# Designing a minibinder against a response regulator receiver protein

The target is a response regulator receiver protein from Terriglobia.

Target sequence: MLEKSDAGKTLILLVEDNPADVGLFRLALKDAELDCDLTVLEDGAAALSLIRHSDTGAGARIPDLAVLDLNLPKNGGLEVLEAIRANSAFANMRVAILSSSSSPRERARIEEFGVDRFITKPLDLDGFLGIGSVLKDLLREGSGQSASAL

Starting binder, 72 residues: QRRERRIYRMLFKKMLRRFYKAMPKGSGPERREIRSAFRNFLRNFLKFSDEEDLEELLEVIKEVRAEAKAAQ

Predicted starting complex, target first:
């Protein structure tokens, strides 16, 4: 019987063009003690390229969680979300939206595609750092479902 | 590079203290101005941060939070 390794490290994809928000996001992960590898893409085109040309070869990992800013240069975050949902290779990847604001129309479109969490970017430092705990809880919810005693 | 990072950490601590001191007292326009100035500072500061810098910055943030809480 093969034992499962307990050394699996969470891989998070962040799609965010604002360097300050990337830095704040990194701080939030450390504040929550969320042990992960982080890949950062700075625009929607880079994200779409990764999703559409995910010929990652043998051994490449699909992220456990993608965090998407809606307001990205080149291609918007909703376009990235659509591409994720259209690619069955990413069907089990969790998706969170992290956005400065959302209209009711934008929120309705996001709910149509289905996301695991919608987070409005807090305006204050303490609020932003709290995002790390939200993401940690989200990742724990997913992993708890796969633990079958039988 | 190391010297620049030390100077930036000192500036970050000073700006963070000013931010926490000003936020409870500020009103609408002043709070927006303070947030904008702090966000601009963070944009420039965090461009150069690596993982070690982030851990040190987090320690400073926790220290300043504790100072601000104790002052109330």
């Amino acid at each position: 019987m093969l034992e499962k390794s307990d050394a699996g490290k969470t891989l998070i994809l962040l799609v965010e063009d604002n360097p300050a928000d990337v830095g704040l996001f990194r701080l939030a992960l450390k504040d929550a003690e969320l042990d992960c590898d982080l890949t950062v893409l700075e625009d929607g085109a880079a994200a779409l390229s990764l999703i559409r040309h995910s010929d990652t070869g043998a051994g490449a990992r699909i992220p456990d969680l993608a965090v998407l800013d809606l307001n990205l240069p080149k291609n918007g975050g909703l376009e990235v979300l659509e591409a994720i949902r259209a690619n069955s290779a990413f069907a089990n990847m969790r998706v969170a939206i992290l956005s400065s604001s959302s209209s009711p129309r934008e929120r309705a479109r996001i709910e149509e595609f289905g996301v695991d969490r919608f987070i409005t970017k807090p305006l204050d430092l303490d609020g932003f750092l709290g995002i790390g705990s939200v993401l940690k809880d989200l990742l724990r919810e997913g992993s708890g479902q796969s633990a079958s005693a039988l | 590079q190391r010297r620049e990072r030390r100077i930036y950490r000192m500036l970050f601590k000073k700006m963070l203290r000013r931010f926490y001191k000003a936020m409870p007292k500020g009103s609408g326009p002043e709070r927006r101005e303070i947030r904008s100035a702090f966000r601009n500072f963070l944009r420039n500061f965090l461009k150069f941060s690596d993982e070690e810098d982030l851990e040190e910055l987090l320690e400073v943030i926790k220290e300043v939070r504790a100072e601000a809480k104790a002052a109330q």

All structures and effects described here come from computational prediction, and none has been confirmed by experiment.

## Tyr20Asp/Leu42Lys/Lys47Phe/Glu55Arg

In the starting binder, Tyr20 on helix 1 hydrogen-bonds to target Asp126. On helix 2, Leu42 rests against target Leu24 and Lys47 grazes target Pro19, while Glu55 on helix 3 lies along target Lys30. Here the four changes lower predicted binding, and the starting design remains the parent sequence.

No reliable complex emerges, so the new contacts are unknown. Plausibly, Asp20 and Arg55 each meet a like charge, and Lys42 brings a charge to a hydrophobic contact.

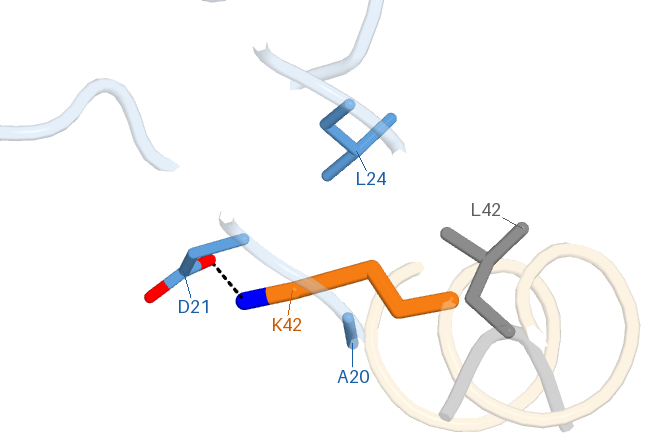
Leu42Lys near target Ala20, Asp21 and Leu24, with the old side chain in gray, the new one in orange and target residues in blue. Only one of the repeated predictions is pictured each time, with dashes for its possible hydrogen bonds; the text counts only contacts that most of the models share.

## Glu55Gln

This change removes the charge from the glutamate beside target Lys30. Modelled target engagement is comparable to that of the parent sequence, which stays. Gln55 only brushes the lysine, suggesting that this contact contributes little.

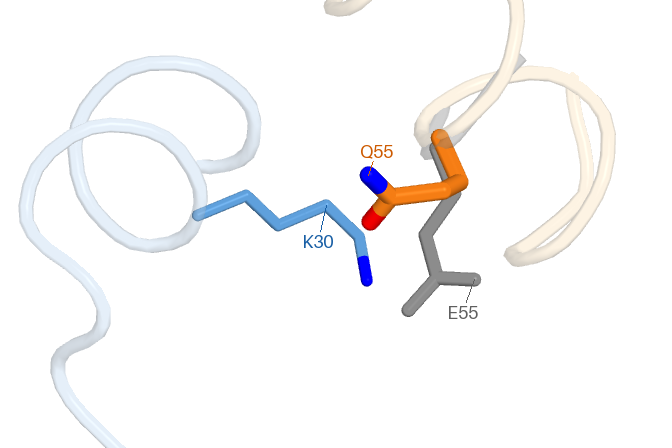
Glu55Gln beside target Lys30.

## Leu58Glu

Binder Leu58, on helix 3, sits against target Lys30 and Asp31. Relative to the parent sequence, glutamate seems to disfavor predicted complex formation and is not kept. The binder has no dependable placement. Although glutamate might pair with Lys30, it would also approach Asp31 and take away nonpolar surface, probably a poor exchange.

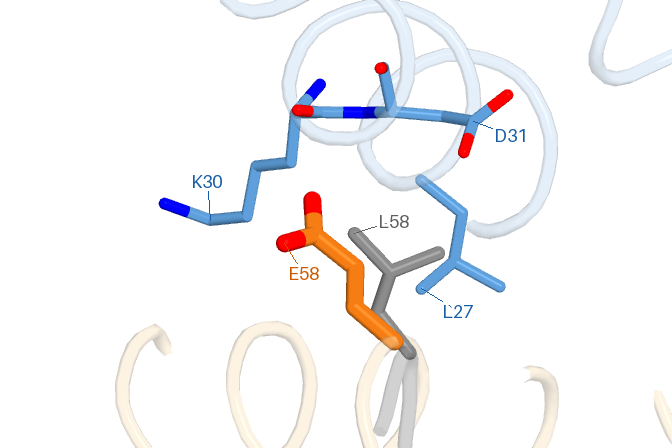
Leu58Glu laid onto the earlier design's pose, near target Leu27, Lys30 and Asp31.

## Arg43Lys/Leu54Ile/Leu58Trp

Binder Arg43, on helix 2, touches target Ala20. On helix 3, Leu54 meets target Arg26, Leu27 and Lys30, and Leu58 meets Lys30 and Asp31. One would expect this variant to bind about as tightly as the parent sequence, which is retained.

Lys43 and Trp58 keep their predecessors' partners, while Ile54 contacts target Gly23, Arg26 and Leu27. Binder Ile61 gains target Leu27, but binder Glu51 loses its salt bridge to Lys30. Each change preserves the side chain's general character, which may explain the tolerance.

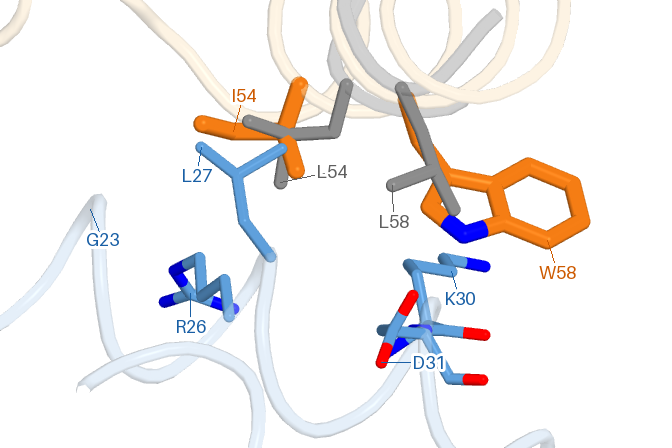
Leu58Trp and Leu54Ile against target Gly23, Arg26, Leu27, Lys30 and Asp31.

## Arg43Lys

The arginine touching target Ala20 now becomes lysine on its own. Following this change, the target is predicted to be bound about as well as before, so the parent sequence stands. Lys43 leans toward target Pro19, and binder Phe19 picks up target Leu125. Either long, basic side chain appears to serve.

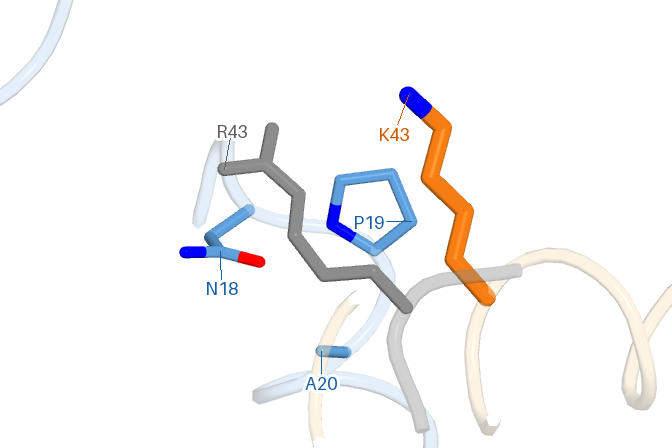
Arg43Lys near target Asn18, Pro19 and Ala20.

## Arg39Gly/Leu54Thr/Leu57Ile/Arg65Phe

Binder Arg39, on helix 2, skims target Ala20 and Pro122. On helix 3, Leu54 lies against target Arg26, Leu27 and Lys30, Leu57 just reaches Leu27, and Arg65 forms salt bridges with target Asp31 and Asp126. Here the changes reduce computed binding and are dropped.

The complex cannot be placed with confidence. Phenylalanine cannot replace those salt bridges, threonine makes a hydrophobic contact more polar, and glycine may loosen helix 2; any of these could be responsible.

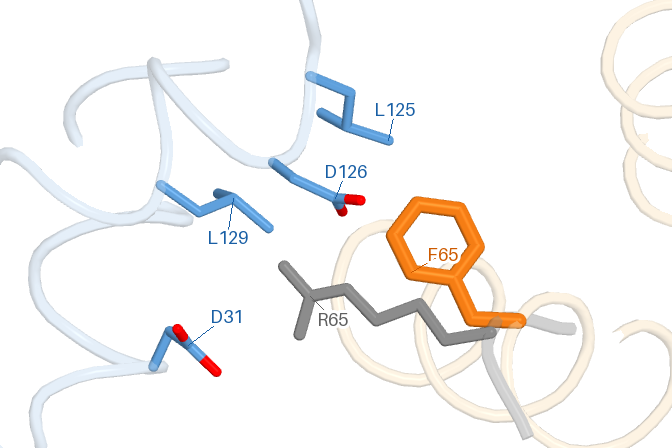
Arg65Phe laid onto the earlier design's pose, near target Asp31, Leu125, Asp126 and Leu129.

## Arg39Phe

An aromatic ring replaces the arginine that only skims target Ala20 and Pro122. Predicted target engagement improves greatly, and this design becomes the parent sequence.

Phe39 nestles among target Leu24, Leu123, Asp124, Leu125 and Phe128, a largely hydrophobic patch where a helix meets a loop. Burying a ring there likely supplies an anchor that the charged arginine could not. Nearby, binder Arg35 gains a salt bridge to target Asp124, Tyr20 reaches target Leu125 and Arg43 reaches target Leu24. Binder Leu42 and Leu54 lose their respective contacts with target Leu24 and Leu27.

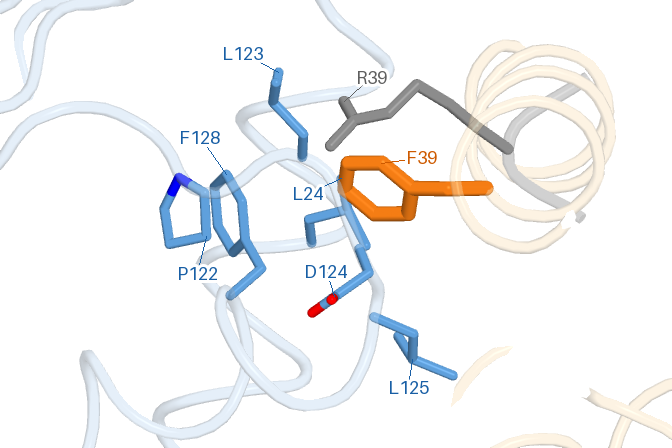
Arg39Phe, with the old binder laid onto the new pose, among target Leu24, Leu123, Asp124, Leu125 and Phe128.

## Tyr20Phe/Arg35Ile/Leu46Lys/Glu55Val

Binder Tyr20 touches target Leu125 and hydrogen-bonds to Asp126. Binder Arg35 and Glu55 form salt bridges with target Asp124 and Lys30, respectively, and Leu46 on helix 2 contacts target Leu24. Relative to the parent sequence, this set seems to strongly disfavor the modelled complex, and it is discarded.

There is no trustworthy pose to inspect. The changes remove the groups that made those polar interactions and put a charge against target Leu24, so several losses may add up.

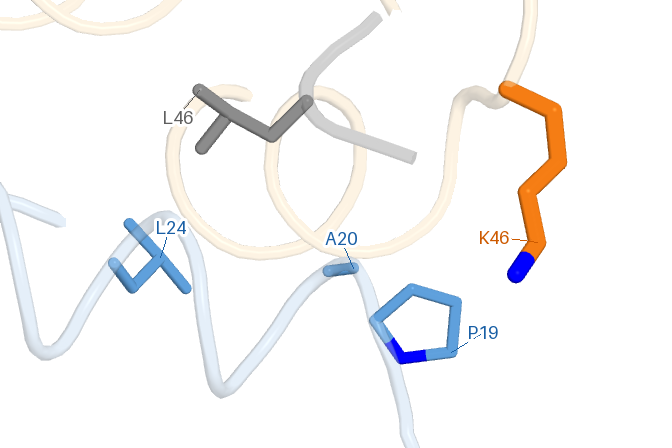
Leu46Lys laid onto the earlier design's pose, near target Pro19, Ala20 and Leu24.

## Ser36Thr/Phe39Glu/Glu55Asp/Leu57Tyr

Binder Ser36 grazes target Leu123, Phe39 fills the hydrophobic patch, Glu55 pairs with target Lys30, and Leu57 touches target Leu27. One would expect this variant to bind more weakly than the parent sequence, which stays.

The pose shifts. Glu39 lies against target Ala20, close to the like charge of Asp21, and binder Arg35 loses its salt bridge. Asp55 still pairs with Lys30, but Tyr57 scarcely reaches Leu27 and Thr36 has no lasting contact. Losing the aromatic anchor is the likeliest cause, though it is not isolated here.

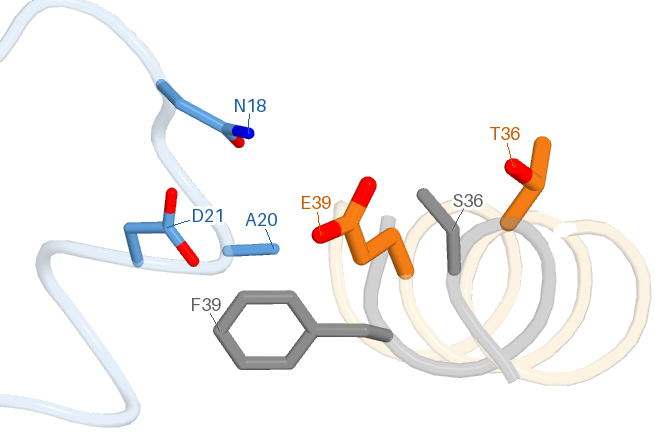
Phe39Glu and Ser36Thr, with the old binder laid onto the new pose, near target Asn18, Ala20 and Asp21.

## Pro24Arg/Lys47Tyr/Leu58Trp

Binder Pro24, on helix 1, has no persistent target contact. Lys47 touches target Ala20, and Leu58 meets target Leu27, Lys30 and Asp31. Following these changes, the target is predicted to be bound better, and all three enter the parent sequence.

Tyr47 rests on target Pro19, and Trp58 extends to target Leu129 while keeping the leucine's partners. Arg24 stays out of the interface. Binder Leu42 regains target Leu24, although Glu51 loses its bridge to target Lys30. Broader aromatic packing may explain the gain, but tryptophan was part of a neutral set earlier and cannot take the credit alone.

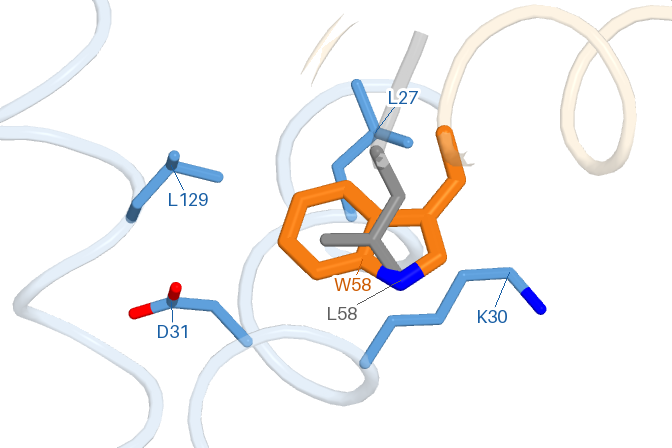
Leu58Trp against target Leu27, Lys30, Asp31 and Leu129.

## Arg35His/Leu54Gln/Arg65His

Binder Arg35 lies against target Asp124, Leu54 covers target Gly23, Arg26 and Leu27, and Arg65 bridges target Asp31 and Asp126. Here the changes sharply lower predicted binding, and none is kept.

His35 still touches Asp124, but Gln54 only skims the target helix and His65 loses contact. Binder Tyr20 also loses its hydrogen bond to Asp126. Histidine is probably too short and too weakly charged to replace Arg65, and glutamine may be too polar beside Leu27.

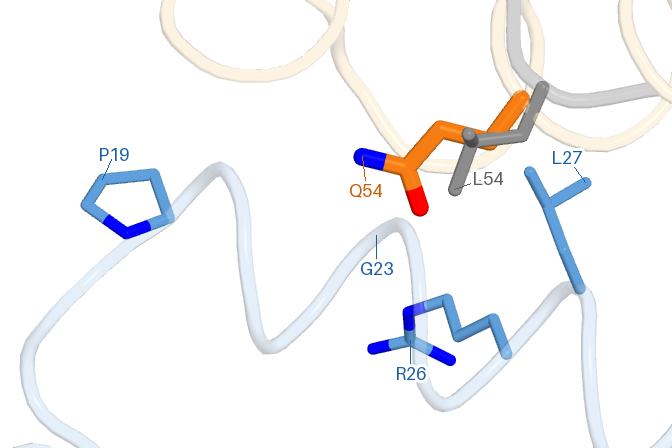
Leu54Gln near target Pro19, Gly23, Arg26 and Leu27.

## Glu55Thr

Binder Glu55 now forms a salt bridge with target Lys30. With threonine, computed target engagement is about the same, and the parent sequence is unchanged. Thr55 makes only glancing contact with the lysine. As with glutamine, the charge seems dispensable, perhaps because water competes for such surface pairs.

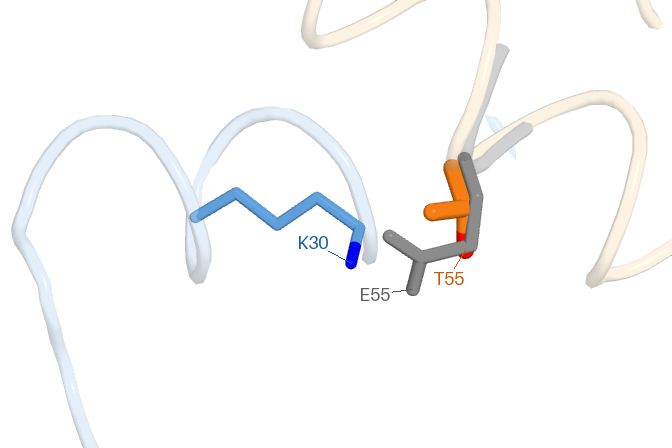
Glu55Thr beside target Lys30.

## Gly26Ala/Arg43Lys/Leu54Val

Binder Gly26 sits in a loop with no regular target contact. Arg43 touches target Ala20 and pairs with Asp21, while Leu54 covers target Gly23, Arg26 and Leu27. Relative to the parent sequence, the trio seems to favor predicted complex formation, and it is carried forward.

Lys43 keeps both interactions and adds target Leu24. Val54 touches only Leu27, and binder Leu46 gains target Gly23. The smaller valine may let the helices settle closer, or Ala26, still out of contact, may stiffen the loop. Lysine alone was neutral earlier, and the source of the gain is unresolved.

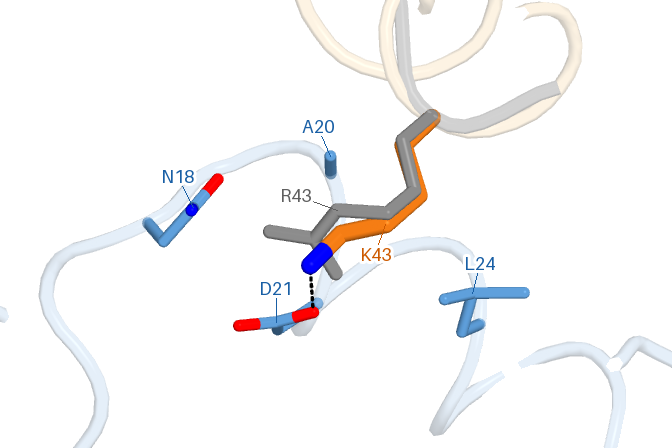
Arg43Lys near target Asn18, Ala20, Asp21 and Leu24.

## Tyr8Arg/Gly28Glu/Phe45Leu/Lys69Arg

Binder Tyr8 is on helix 1, Gly28 and Phe45 are on helix 2, and Lys69 is on helix 3; none consistently touches the target. One would expect this variant to bind more tightly than the parent sequence, which it replaces.

The new side chains also stay clear of the target, and binder Lys43 loses its salt bridge to target Asp21. The contacts do not explain the gain, though an effect on the binder's own fold is possible.

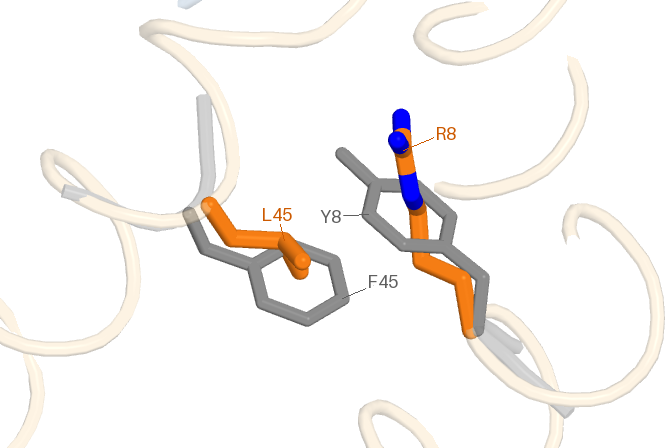
Tyr8Arg and Phe45Leu, with no target residue close enough to be drawn.

## Lys43Arg

Binder Lys43, against target Ala20 and Leu24, reverts to arginine. Following this change, the target should be bound about equally well in the model, so lysine stays. Arg43 gives up Leu24 and restores the salt bridge to target Asp21. The two residues again look interchangeable.

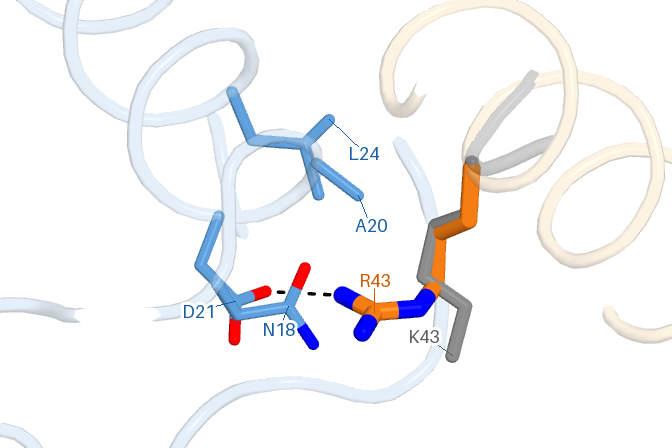
Lys43Arg near target Asn18, Ala20, Asp21 and Leu24.

## Phe38Lys/Phe39Trp/Trp58Leu

Binder Phe38 brushes target Leu125, Phe39 occupies the hydrophobic patch, and Trp58 meets target Leu27, Lys30 and Asp31. Here the changes cut predicted binding substantially, and the parent sequence stands.

Trp39 and Leu58 keep the same partners, while Lys38 makes no stable contact, so the contacts hardly account for so large a drop. Tryptophan may fit the patch less well, or lysine may disturb the binder's own packing.

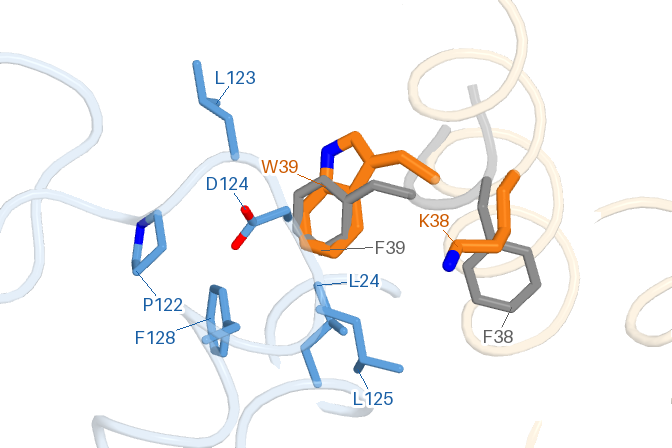
Phe39Trp and Phe38Lys near target Leu24, Leu123, Asp124, Leu125 and Phe128.

## Leu42Lys/Leu46Phe/Glu51Leu/Ile61Val

Binder Leu42 contacts target Leu24 and Leu125, and Leu46 spans target Ala20, Gly23, Leu24 and Leu27. Binder Glu51 pairs with target Arg26, and Ile61 touches target Leu27. Modelled target engagement falls far below that of the parent sequence, and the set is dropped.

Lys42 leaves the interface and Phe46 only grazes Ala20. Leu51 touches Arg26 without a salt bridge, and Val61 merely skims target Leu125 and Leu129. Much of the hydrophobic contact is gone, which likely explains the loss. Phenylalanine may be too bulky where leucine lay close to the target helix.

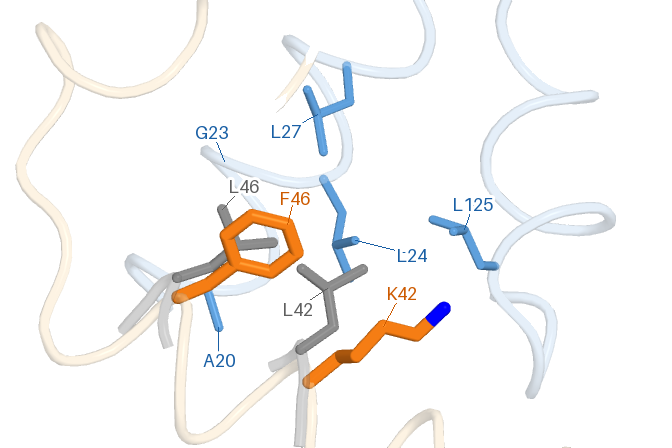
Leu46Phe and Leu42Lys near target Ala20, Gly23, Leu24, Leu27 and Leu125.

## Phe19Met

Binder Phe19, on helix 1, has no sustained target contact in the parent sequence. Methionine seems to leave predicted complex formation essentially unaffected and is not adopted. Met19 also stays off the target, consistent with the neutral result, although binder Arg35 regains its salt bridge to target Asp124.

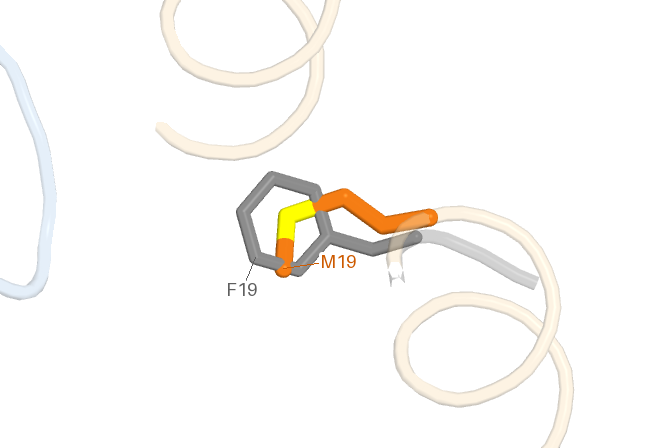
Phe19Met, with no target residue close enough to be drawn.

## The final design

The best design is the one produced by Tyr8Arg/Gly28Glu/Phe45Leu/Lys69Arg, which also inherits Arg39Phe, Pro24Arg/Lys47Tyr/Leu58Trp and Gly26Ala/Arg43Lys/Leu54Val. It is predicted to bind far better than the start, through a confidently modelled interface on helices 2 and 3.

Final sequence: QRRERRIRRMLFKKMLRRFYKAMRKASEPERREIRSAFFNFLKNLLYFSDEEDVEELWEVIKEVRAEARAAQ

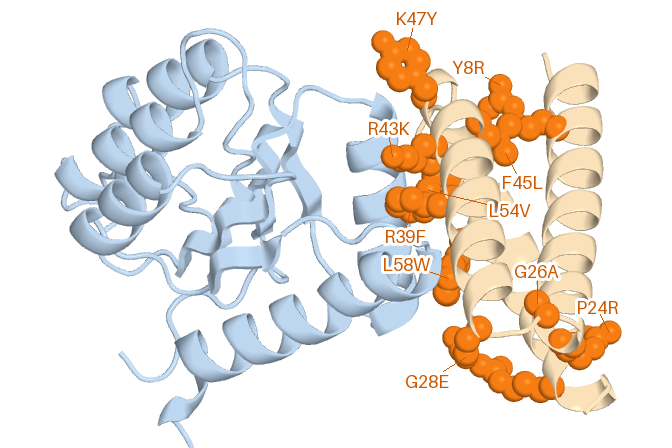
The final complex, with the target in pale blue, the binder in pale orange and side chains that differ from the start as orange spheres.

## What this target wants from a binder

Above all, the predictions favor phenylalanine at binder position 39, set among target Leu24, Leu123, Leu125 and Phe128. This is the only single change that improves predicted binding. Around it they favor a continuous nonpolar face: binder Leu42 and Leu46 over target Leu24, Val54, Trp58 and Ile61 around target Leu27, and Tyr47 on target Pro19.

At the edges, the favored design matches charges, with binder Arg65 between target Asp31 and Asp126, Glu51 at target Arg26, and Arg35 beside target Asp124. Support for these comes from the modelled contacts and combined changes only. Binder position 43 accepts lysine or arginine, and position 55 tolerates losing its charge.

The predictions argue against glutamate at binder position 58. Less directly, since these changes came in groups, they disfavor charges at 39, 42 and 46, polar residues at 54, larger rings at 39 and 46, and giving up Arg65.